# Shaping a minibinder against the polymeric immunoglobulin receptor

The target was an Ig-like V-type domain of the donkey (Equus asinus) polymeric immunoglobulin receptor.

Target sequence: GGKVSISCPFTSANLPNVKSVCKQIADKHCVRVIDSAGYKEPSYEGRAKLIIQGTTQTEFFFIIDQLQVEDDGKYVCQAGDDSSGDKSNVDLHV

Starting minibinder, 93 residues: ELRITFDRRGELLSATLDGRPISADEAYRLVVESAAFRSIEIEDGRPTFIFEPARSDAERREGARLALIQARQFMPRQNRPLERALLEAIRRQ

The predicted pose of the binder on its target:
């Protein structure tokens, strides 16, 4: 049942672009959890959010509440698309 | 603190001022006249735009520009009263 806030950096070129987070479940398999265009994974309903600042700061936040053991793992943050976007990895230990 | 929550189609679901429900018209008037965009929270596919009292016209206008970028990602262009309010906020001195 805890709460965590994950900071996801990006470059200013992607300020207007979609921000997303996926959870890596295998070497080449990352399952989308949430994005800024409205997607959310049903298992995170009611307990996951994105916060996008109203400034030119180049990070967004992914927040998970009511932490469950199944939330443990590697998350990939992305701003923009696969070809031109910024990506970063965050390990979440529950 | 002004909070305006929309569905994915751009329809207003709620608007509150310091936790008190207010009308859409009052919310959009505040966006045009006096509010500065602080952030957007996205939960369950629903964006909530969060504003605070603006400390200057420059803060209000710059906040409106940043909020407009986010609004255009979520809502149909033709049915976006928030977009219209943000554009007016940008123009207003």
């Amino acid at each position: 049942g805890g709460k965590v806030s994950i900071s996801c950096p990006f470059t200013s070129a992607n300020l207007p672009n979609v921000k997303s987070v996926c959870k890596q479940i295998a070497d080449k398999h990352c399952v989308r959890v949430i994005d800024s265009a409205g997607y959310k994974e049903p298992s995170y309903e009611g307990r996951a959010k994105l916060i996008i600042q109203g400034t030119t700061q180049t990070e967004f936040f992914f927040i998970i509440d009511q932490l469950q053991v199944e939330d443990d793992g590697k998350y990939v943050c992305q701003a923009g698309d696969d070809s031109s976007g910024d990506k970063s990895n965050v390990d979440l230990h529950v | 603190e002004l909070r305006i929550t929309f569905d994915r189609r751009g329809e207003l679901l709620s608007a509150t001022l310091d936790g008190r429900p207010i009308s859409a018209d009052e919310a959009y008037r505040l966006v045009v006249e006096s509010a500065a965009f602080r952030s957007i929270e996205i939960e369950d596919g629903r964006p909530t735009f969060i504003f605070e009292p603006a400390r200057s016209d420059a803060e209000r206008r710059e906040g409106a520009r940043l909020a407009l970028i986010q609004a255009r990602q979520f809502m149909p262009r033709q049915n976006r009263p928030l977009e219209r309010a943000l554009l007016e906020a940008i123009r207003r001195q």

The site centred on the target strand from Ala48 to Gln53 and the loops around Pro16, Ser36, Glu45 and Gly54. The binder's third strand paired with that strand through backbone hydrogen bonds, while its second helix lay against neighbouring loops. All structures and mutation effects were inferred from computational predictions rather than measured.

## Candidate 1: G45Q

G45Q, in a binder loop, was expected to hurt relative to the starting design. Glycine had only grazed target Gly38. Glutamine hydrogen-bonded to that residue's backbone, but binder Ile42 lost its packing against target Leu50. The loop may have needed glycine's flexibility more than another hydrogen bond.

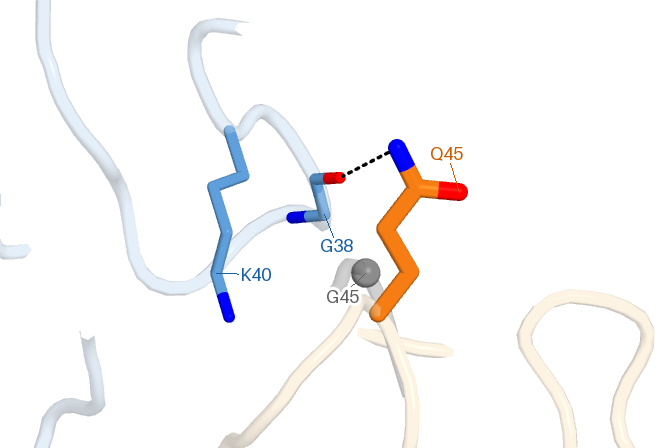
G45Q beside target Gly38 and Lys40, with the old side chain gray, the new one orange and target residues blue. In every panel, a dashed line is a polar contact in that particular model; the discussion ignores those that don't recur across predictions.

## Candidate 2: R38K

The predicted effect of R38K, on the third strand, was positive, and this design became the current lead. Both residues bonded to target Gly54 through the backbone, so that contact did not explain the gain. Elsewhere, binder Glu41 gained packing against target Lys49, and binder Ile69 against target Leu15, perhaps outweighing lost hydrogen bonds to target Gly46 and Pro16.

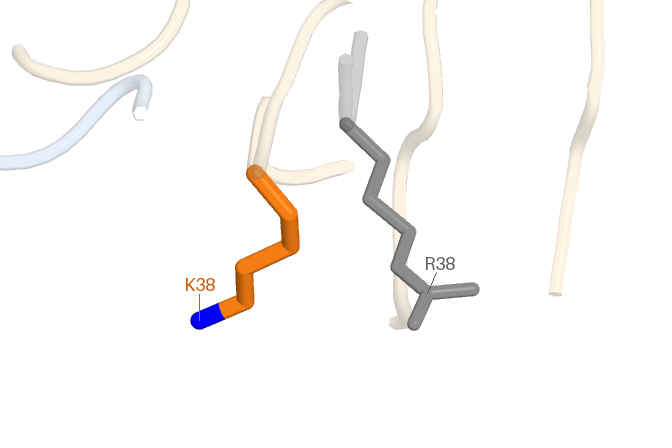
R38K, with no target residue near enough to be drawn.

## Candidate 3: L12I and S39A

Together, L12I and S39A were expected to hurt. Binder loop position 12 had no steady target contact in either form, and strand position 39 still only skimmed target Ile51 to Gly54. Binder Glu41 shifted its packing from target Lys49 to Ile51, but neither mutation could be blamed individually.

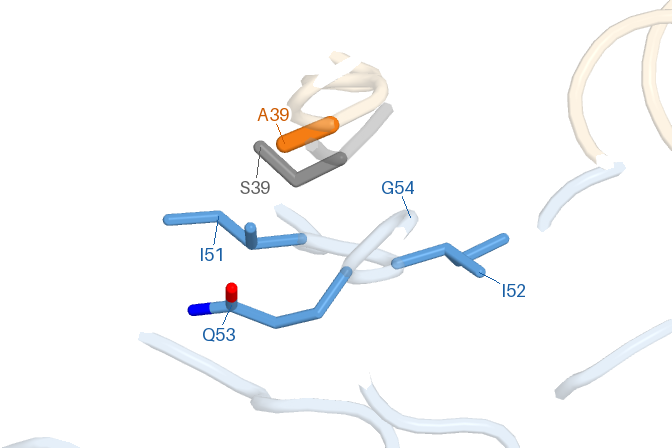
S39A beside target Ile51, Ile52, Gln53 and Gly54.

## Candidate 4: D44T and Q73W

Pairing D44T with Q73W had a strongly negative predicted effect, and the binder could not be placed reliably. Its loop residue Asp44 had formed a salt bridge with target Lys40, while its helical Gln73 had lightly touched target Leu15 to Lys19 and Ser36. Lost charge, tryptophan's bulk or both may have been responsible.

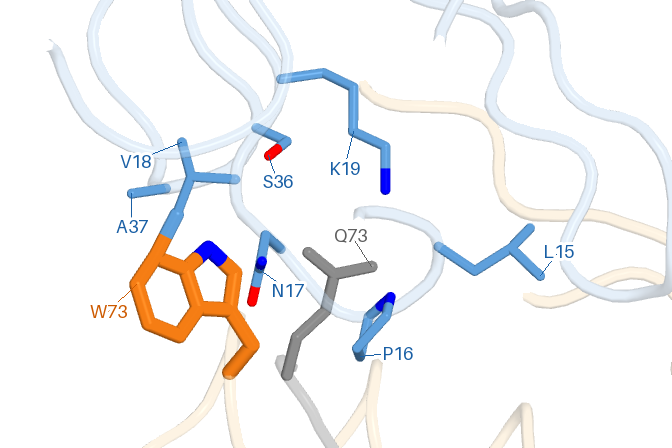
Q73W with target Leu15 to Lys19, Ser36 and Ala37.

## Candidate 5: E43A

E43A, on the third strand, was expected to hurt. Glutamate had rested against target Lys49, which alanine scarcely reached. Binder Glu41 also stopped packing there, and binder Asp44 lost its salt bridge to target Lys40. A long acidic side chain probably suited the neighbouring lysine in both reach and charge.

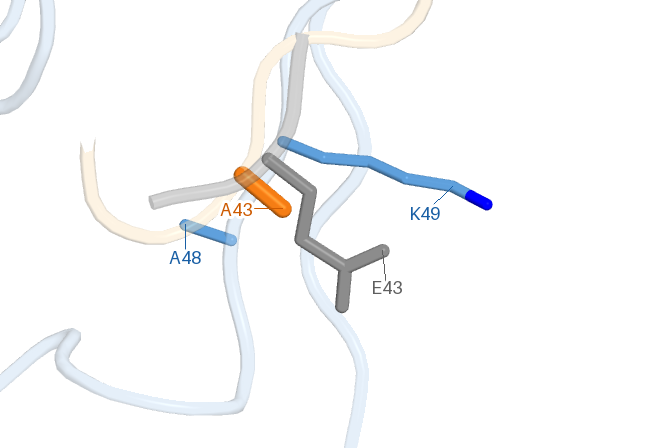
E43A beside target Ala48 and Lys49.

## Candidate 6: F37W and I69V

For F37W with I69V, the predicted effect was negative. On the binder strand, tryptophan added target Gln53 to phenylalanine's contact with Gly54. On the helix, the shorter valine kept target Pro16 but lost Leu15. Reduced hydrophobic coverage was a plausible cause, although the larger ring could also have contributed.

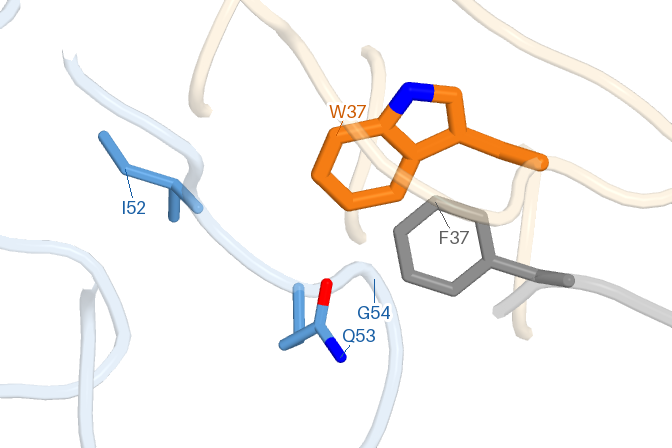
F37W beside target Ile52, Gln53 and Gly54.

## Candidate 7: V31L

V31L, in the binder's first helix, was expected to hurt greatly. Neither residue made steady contact with the target, yet binder Ile42 lost its packing against target Leu50 and Ile52. The larger leucine may have disturbed the fold that positioned the binding strand.

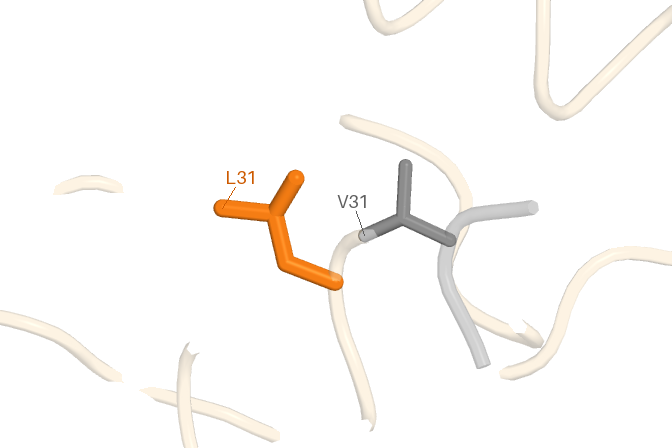
V31L, with no target residue close enough to appear.

## Candidate 8: I69A

The predicted effect of I69A, in the second helix, was strongly negative. Isoleucine had covered target Leu15 and Pro16, whereas alanine yielded no dependable model of the complex. A lone methyl group was probably too small for this hydrophobic patch, consistent with valine's earlier loss of reach.

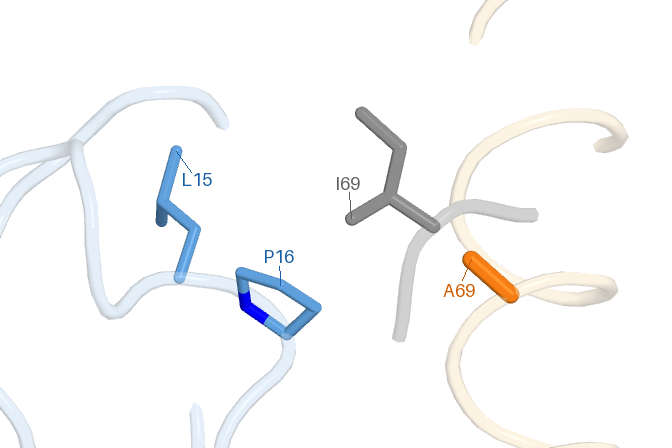
I69A beside target Leu15 and Pro16.

## Candidate 9: A35G and Q73R

A35G combined with Q73R was expected to hurt badly. Binder position 35 remained without steady target contact. Arginine on the helix gained a hydrogen bond to the backbone of target Pro16, but the binder strand lost packing against target Lys49 and Leu50. Glycine may have loosened that strand, or arginine may have fitted poorly.

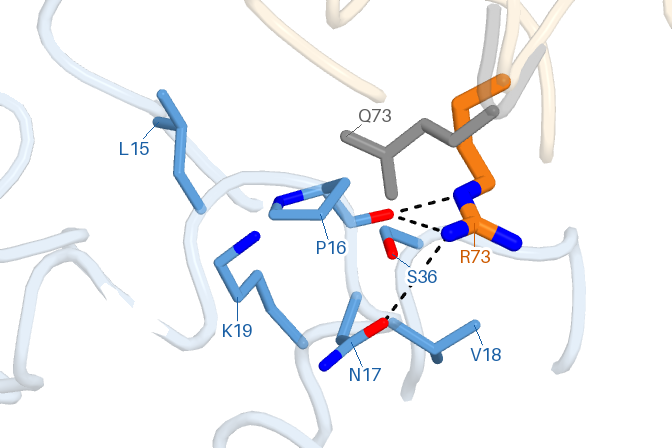
Q73R with target Leu15 to Lys19 and Ser36.

## Candidate 10: D44R and F74L

The predicted effect of D44R with F74L was roughly neutral, so the current lead stayed. In the binder loop, arginine gave up the salt bridge to target Lys40 but also removed a like-charge pairing with target Glu45, changes that may have cancelled. On the helix, leucine lay against target Ser36 as phenylalanine had.

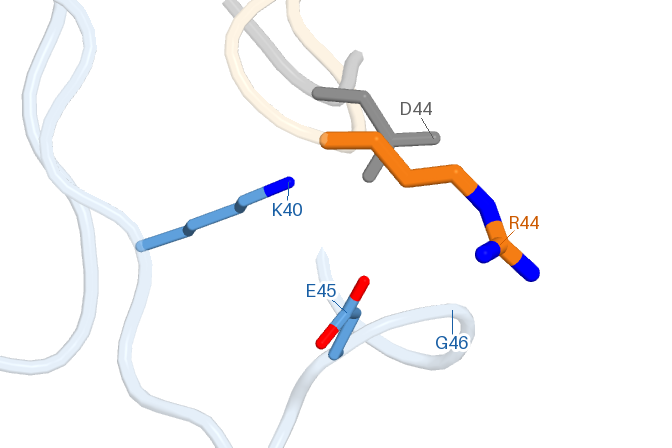
D44R near target Lys40, Glu45 and Gly46.

## Candidate 11: L66Q

L66Q, in the second helix, had a large negative predicted effect. Leucine had sat against target Thr55, while glutamine met Gly54 instead. Packing by other binder residues against target Leu15, Lys49 and Leu50 was also lost, suggesting that a nonpolar side chain here helped seat both helix and strand.

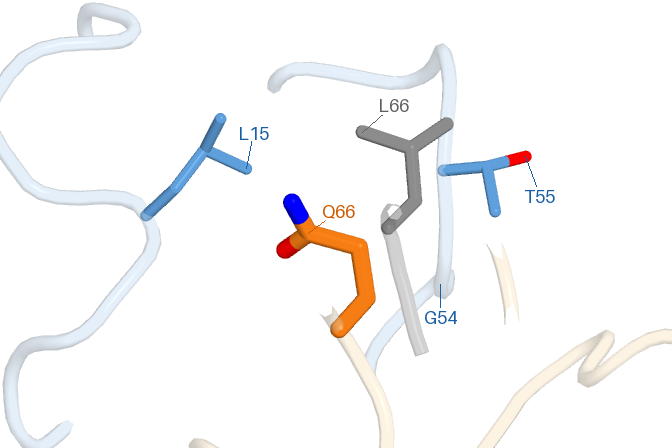
L66Q with target Leu15, Gly54 and Thr55.

## Candidate 12: S39H and G45Q

S39H and G45Q were jointly expected to hurt severely, and no trustworthy binding arrangement emerged. Binder Ser39 and Gly45 had both made only glancing contact with the target. G45Q had already been unfavorable in the starting design, and histidine may have added crowding beside the paired strands.

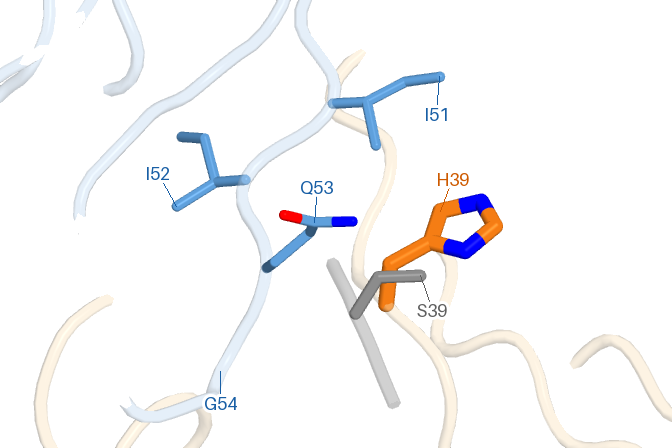
S39H beside target Ile51 to Gly54.

## Candidate 13: I40E and I42T

The predicted effect of I40E with I42T was strongly negative, leaving the binder's placement uncertain. Binder Ile40 and Ile42 had made backbone hydrogen bonds with target Ile52 and Leu50 respectively, and Ile42 had nestled against both and against target Ser36. Charged or polar replacements probably suited this largely hydrophobic surface poorly, though their effects were not separated.

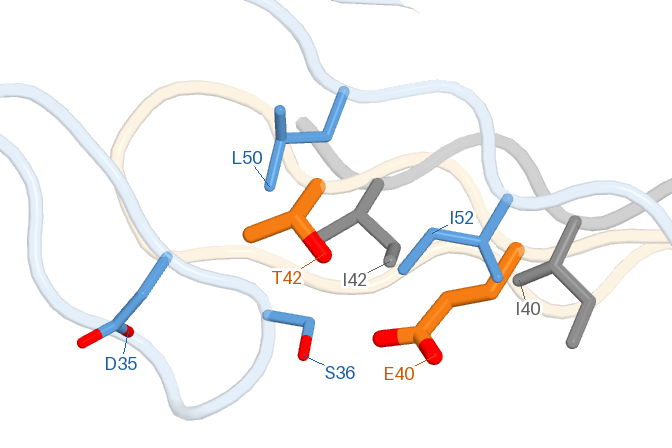
I40E and I42T with target Asp35, Ser36, Leu50 and Ile52.

## Candidate 14: S39A and F49L

S39A with F49L was expected to help greatly, and both joined R38K in the current lead. Binder position 39 still only brushed the target, and position 49, on the fourth strand, had no steady contact before or after.

The effect therefore seemed indirect, perhaps through repacking within the binder. Its Asp44 traded the salt bridge for hydrogen bonds with target Lys40 and Gly46, and its Gln70 bonded to the backbone of target Gln53, although its Ile42 lost packing against target Ile52.

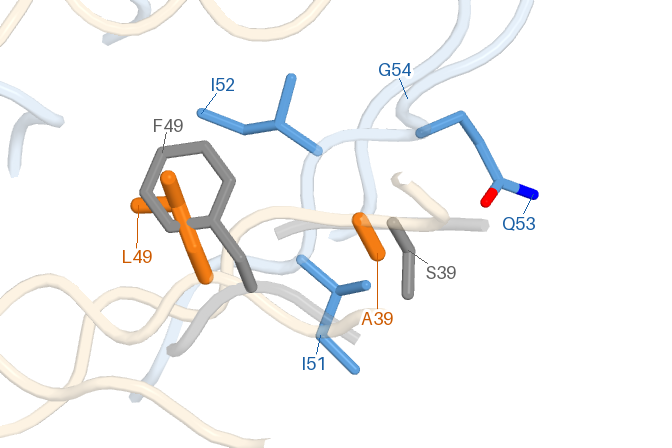
S39A and F49L, shown with target Ile51 to Gly54.

## Candidate 15: R8K and I40M

Against the new lead, R8K with I40M was expected to hurt greatly. Binder loop residue Arg8 had sat near the like-charged target Lys40, whereas its replacement made no steady contact. Methionine kept the backbone bond to target Ile52, but packing against target Lys49 and Thr55 was lost elsewhere. Removing a branched, strand-favoring isoleucine was one possible cause.

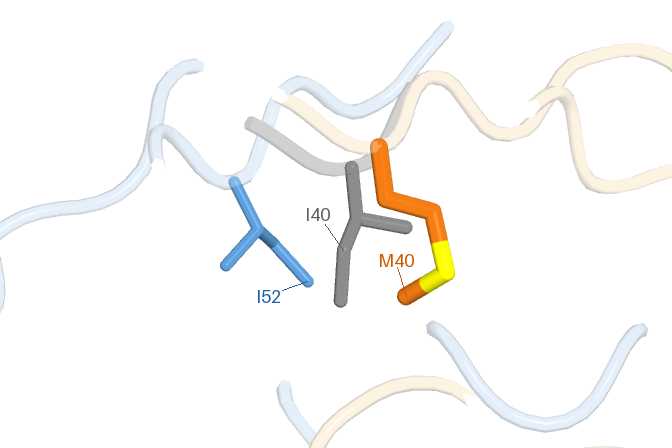
I40M beside target Ile52.

## Candidate 16: Q73L

Q73L, in the second helix, had a strongly negative predicted effect. In the current lead, glutamine lay against target Asn17 and hydrogen-bonded to target Lys19 and Ser36. Leucine's side chain could not form such bonds and settled against target Pro16, Asn17 and Val18. This spot apparently favored a moderately sized polar group.

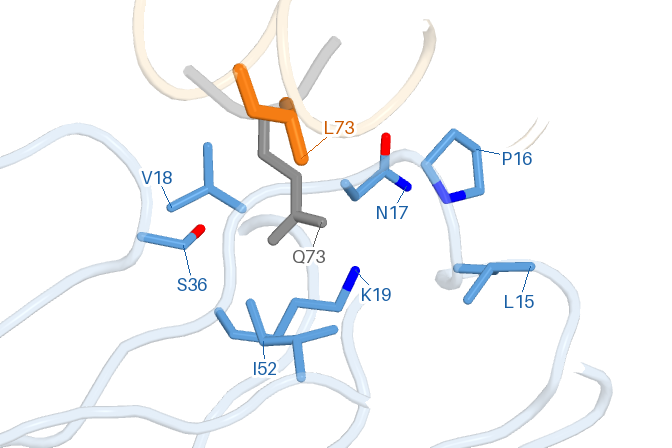
Q73L with target Leu15 to Lys19, Ser36 and Ile52.

## Candidate 17: A39S and Q78E

A39S with Q78E was expected to make little difference, and the current lead was kept. The restored serine only grazed target Ile52 and Gln53, and binder loop position 78 had no steady contact either way. This hinted that F49L had driven the earlier gain, although Q78E prevented a clean comparison.

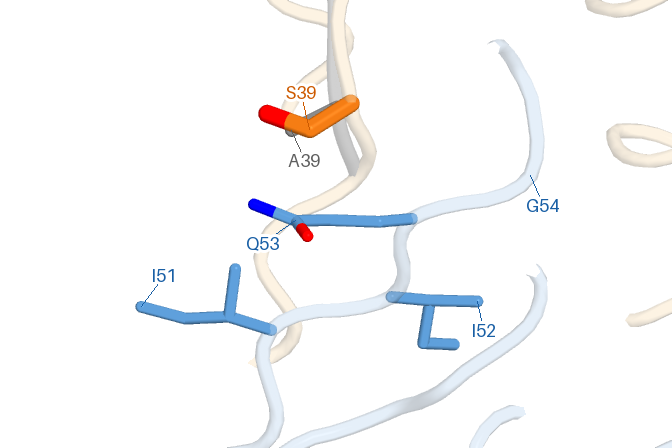
A39S beside target Ile51 to Gly54.

## The final design and what the target favored

Candidate 14, carrying R38K, S39A and F49L, was the best overall. It was predicted to be far better than the start, with a confidently modelled interface.

Final sequence: ELRITFDRRGELLSATLDGRPISADEAYRLVVESAAFKAIEIEDGRPTLIFEPARSDAERREGARLALIQARQFMPRQNRPLERALLEAIRRQ

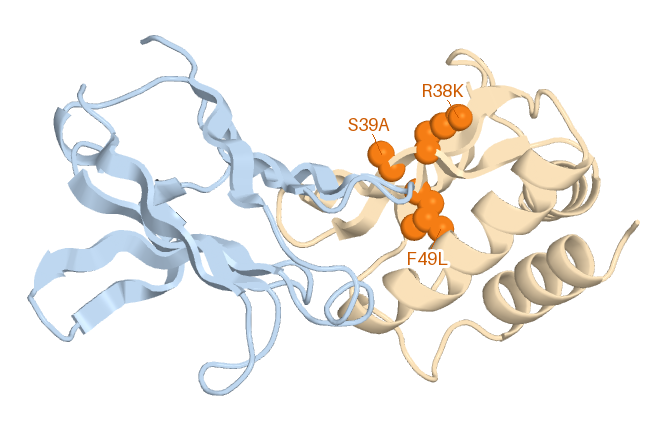
The final complex, with the target pale blue, the binder pale orange and side chains that differ from the start as orange spheres.

The predictions favored a binder strand whose positions 38, 40 and 42 paired through the backbone with target Gly54, Ile52 and Leu50. The preferred side chains were lysine at 38, isoleucine at 40 and 42, and glutamate at 41 and 43 beside target Lys49, followed by a flexible glycine at 45.

On the binder helix, they favored hydrophobic Leu66 against target Thr55, a full-sized Ile69 over target Leu15 and Pro16, and polar Gln73 bonding to target Lys19 and Ser36. Away from the interface, they favored keeping binder Val31 and probably leucine at binder position 49.

The predictions argued against alanine at binder positions 43 and 69, glutamine at 45 and 66, and leucine at 31 and 73. Less directly, paired mutations warned against polar residues at 40 and 42 and bulky ones at 39 and 73. A new hydrogen bond appeared to be a poor trade when binder Ile42 lost its packing against target Leu50.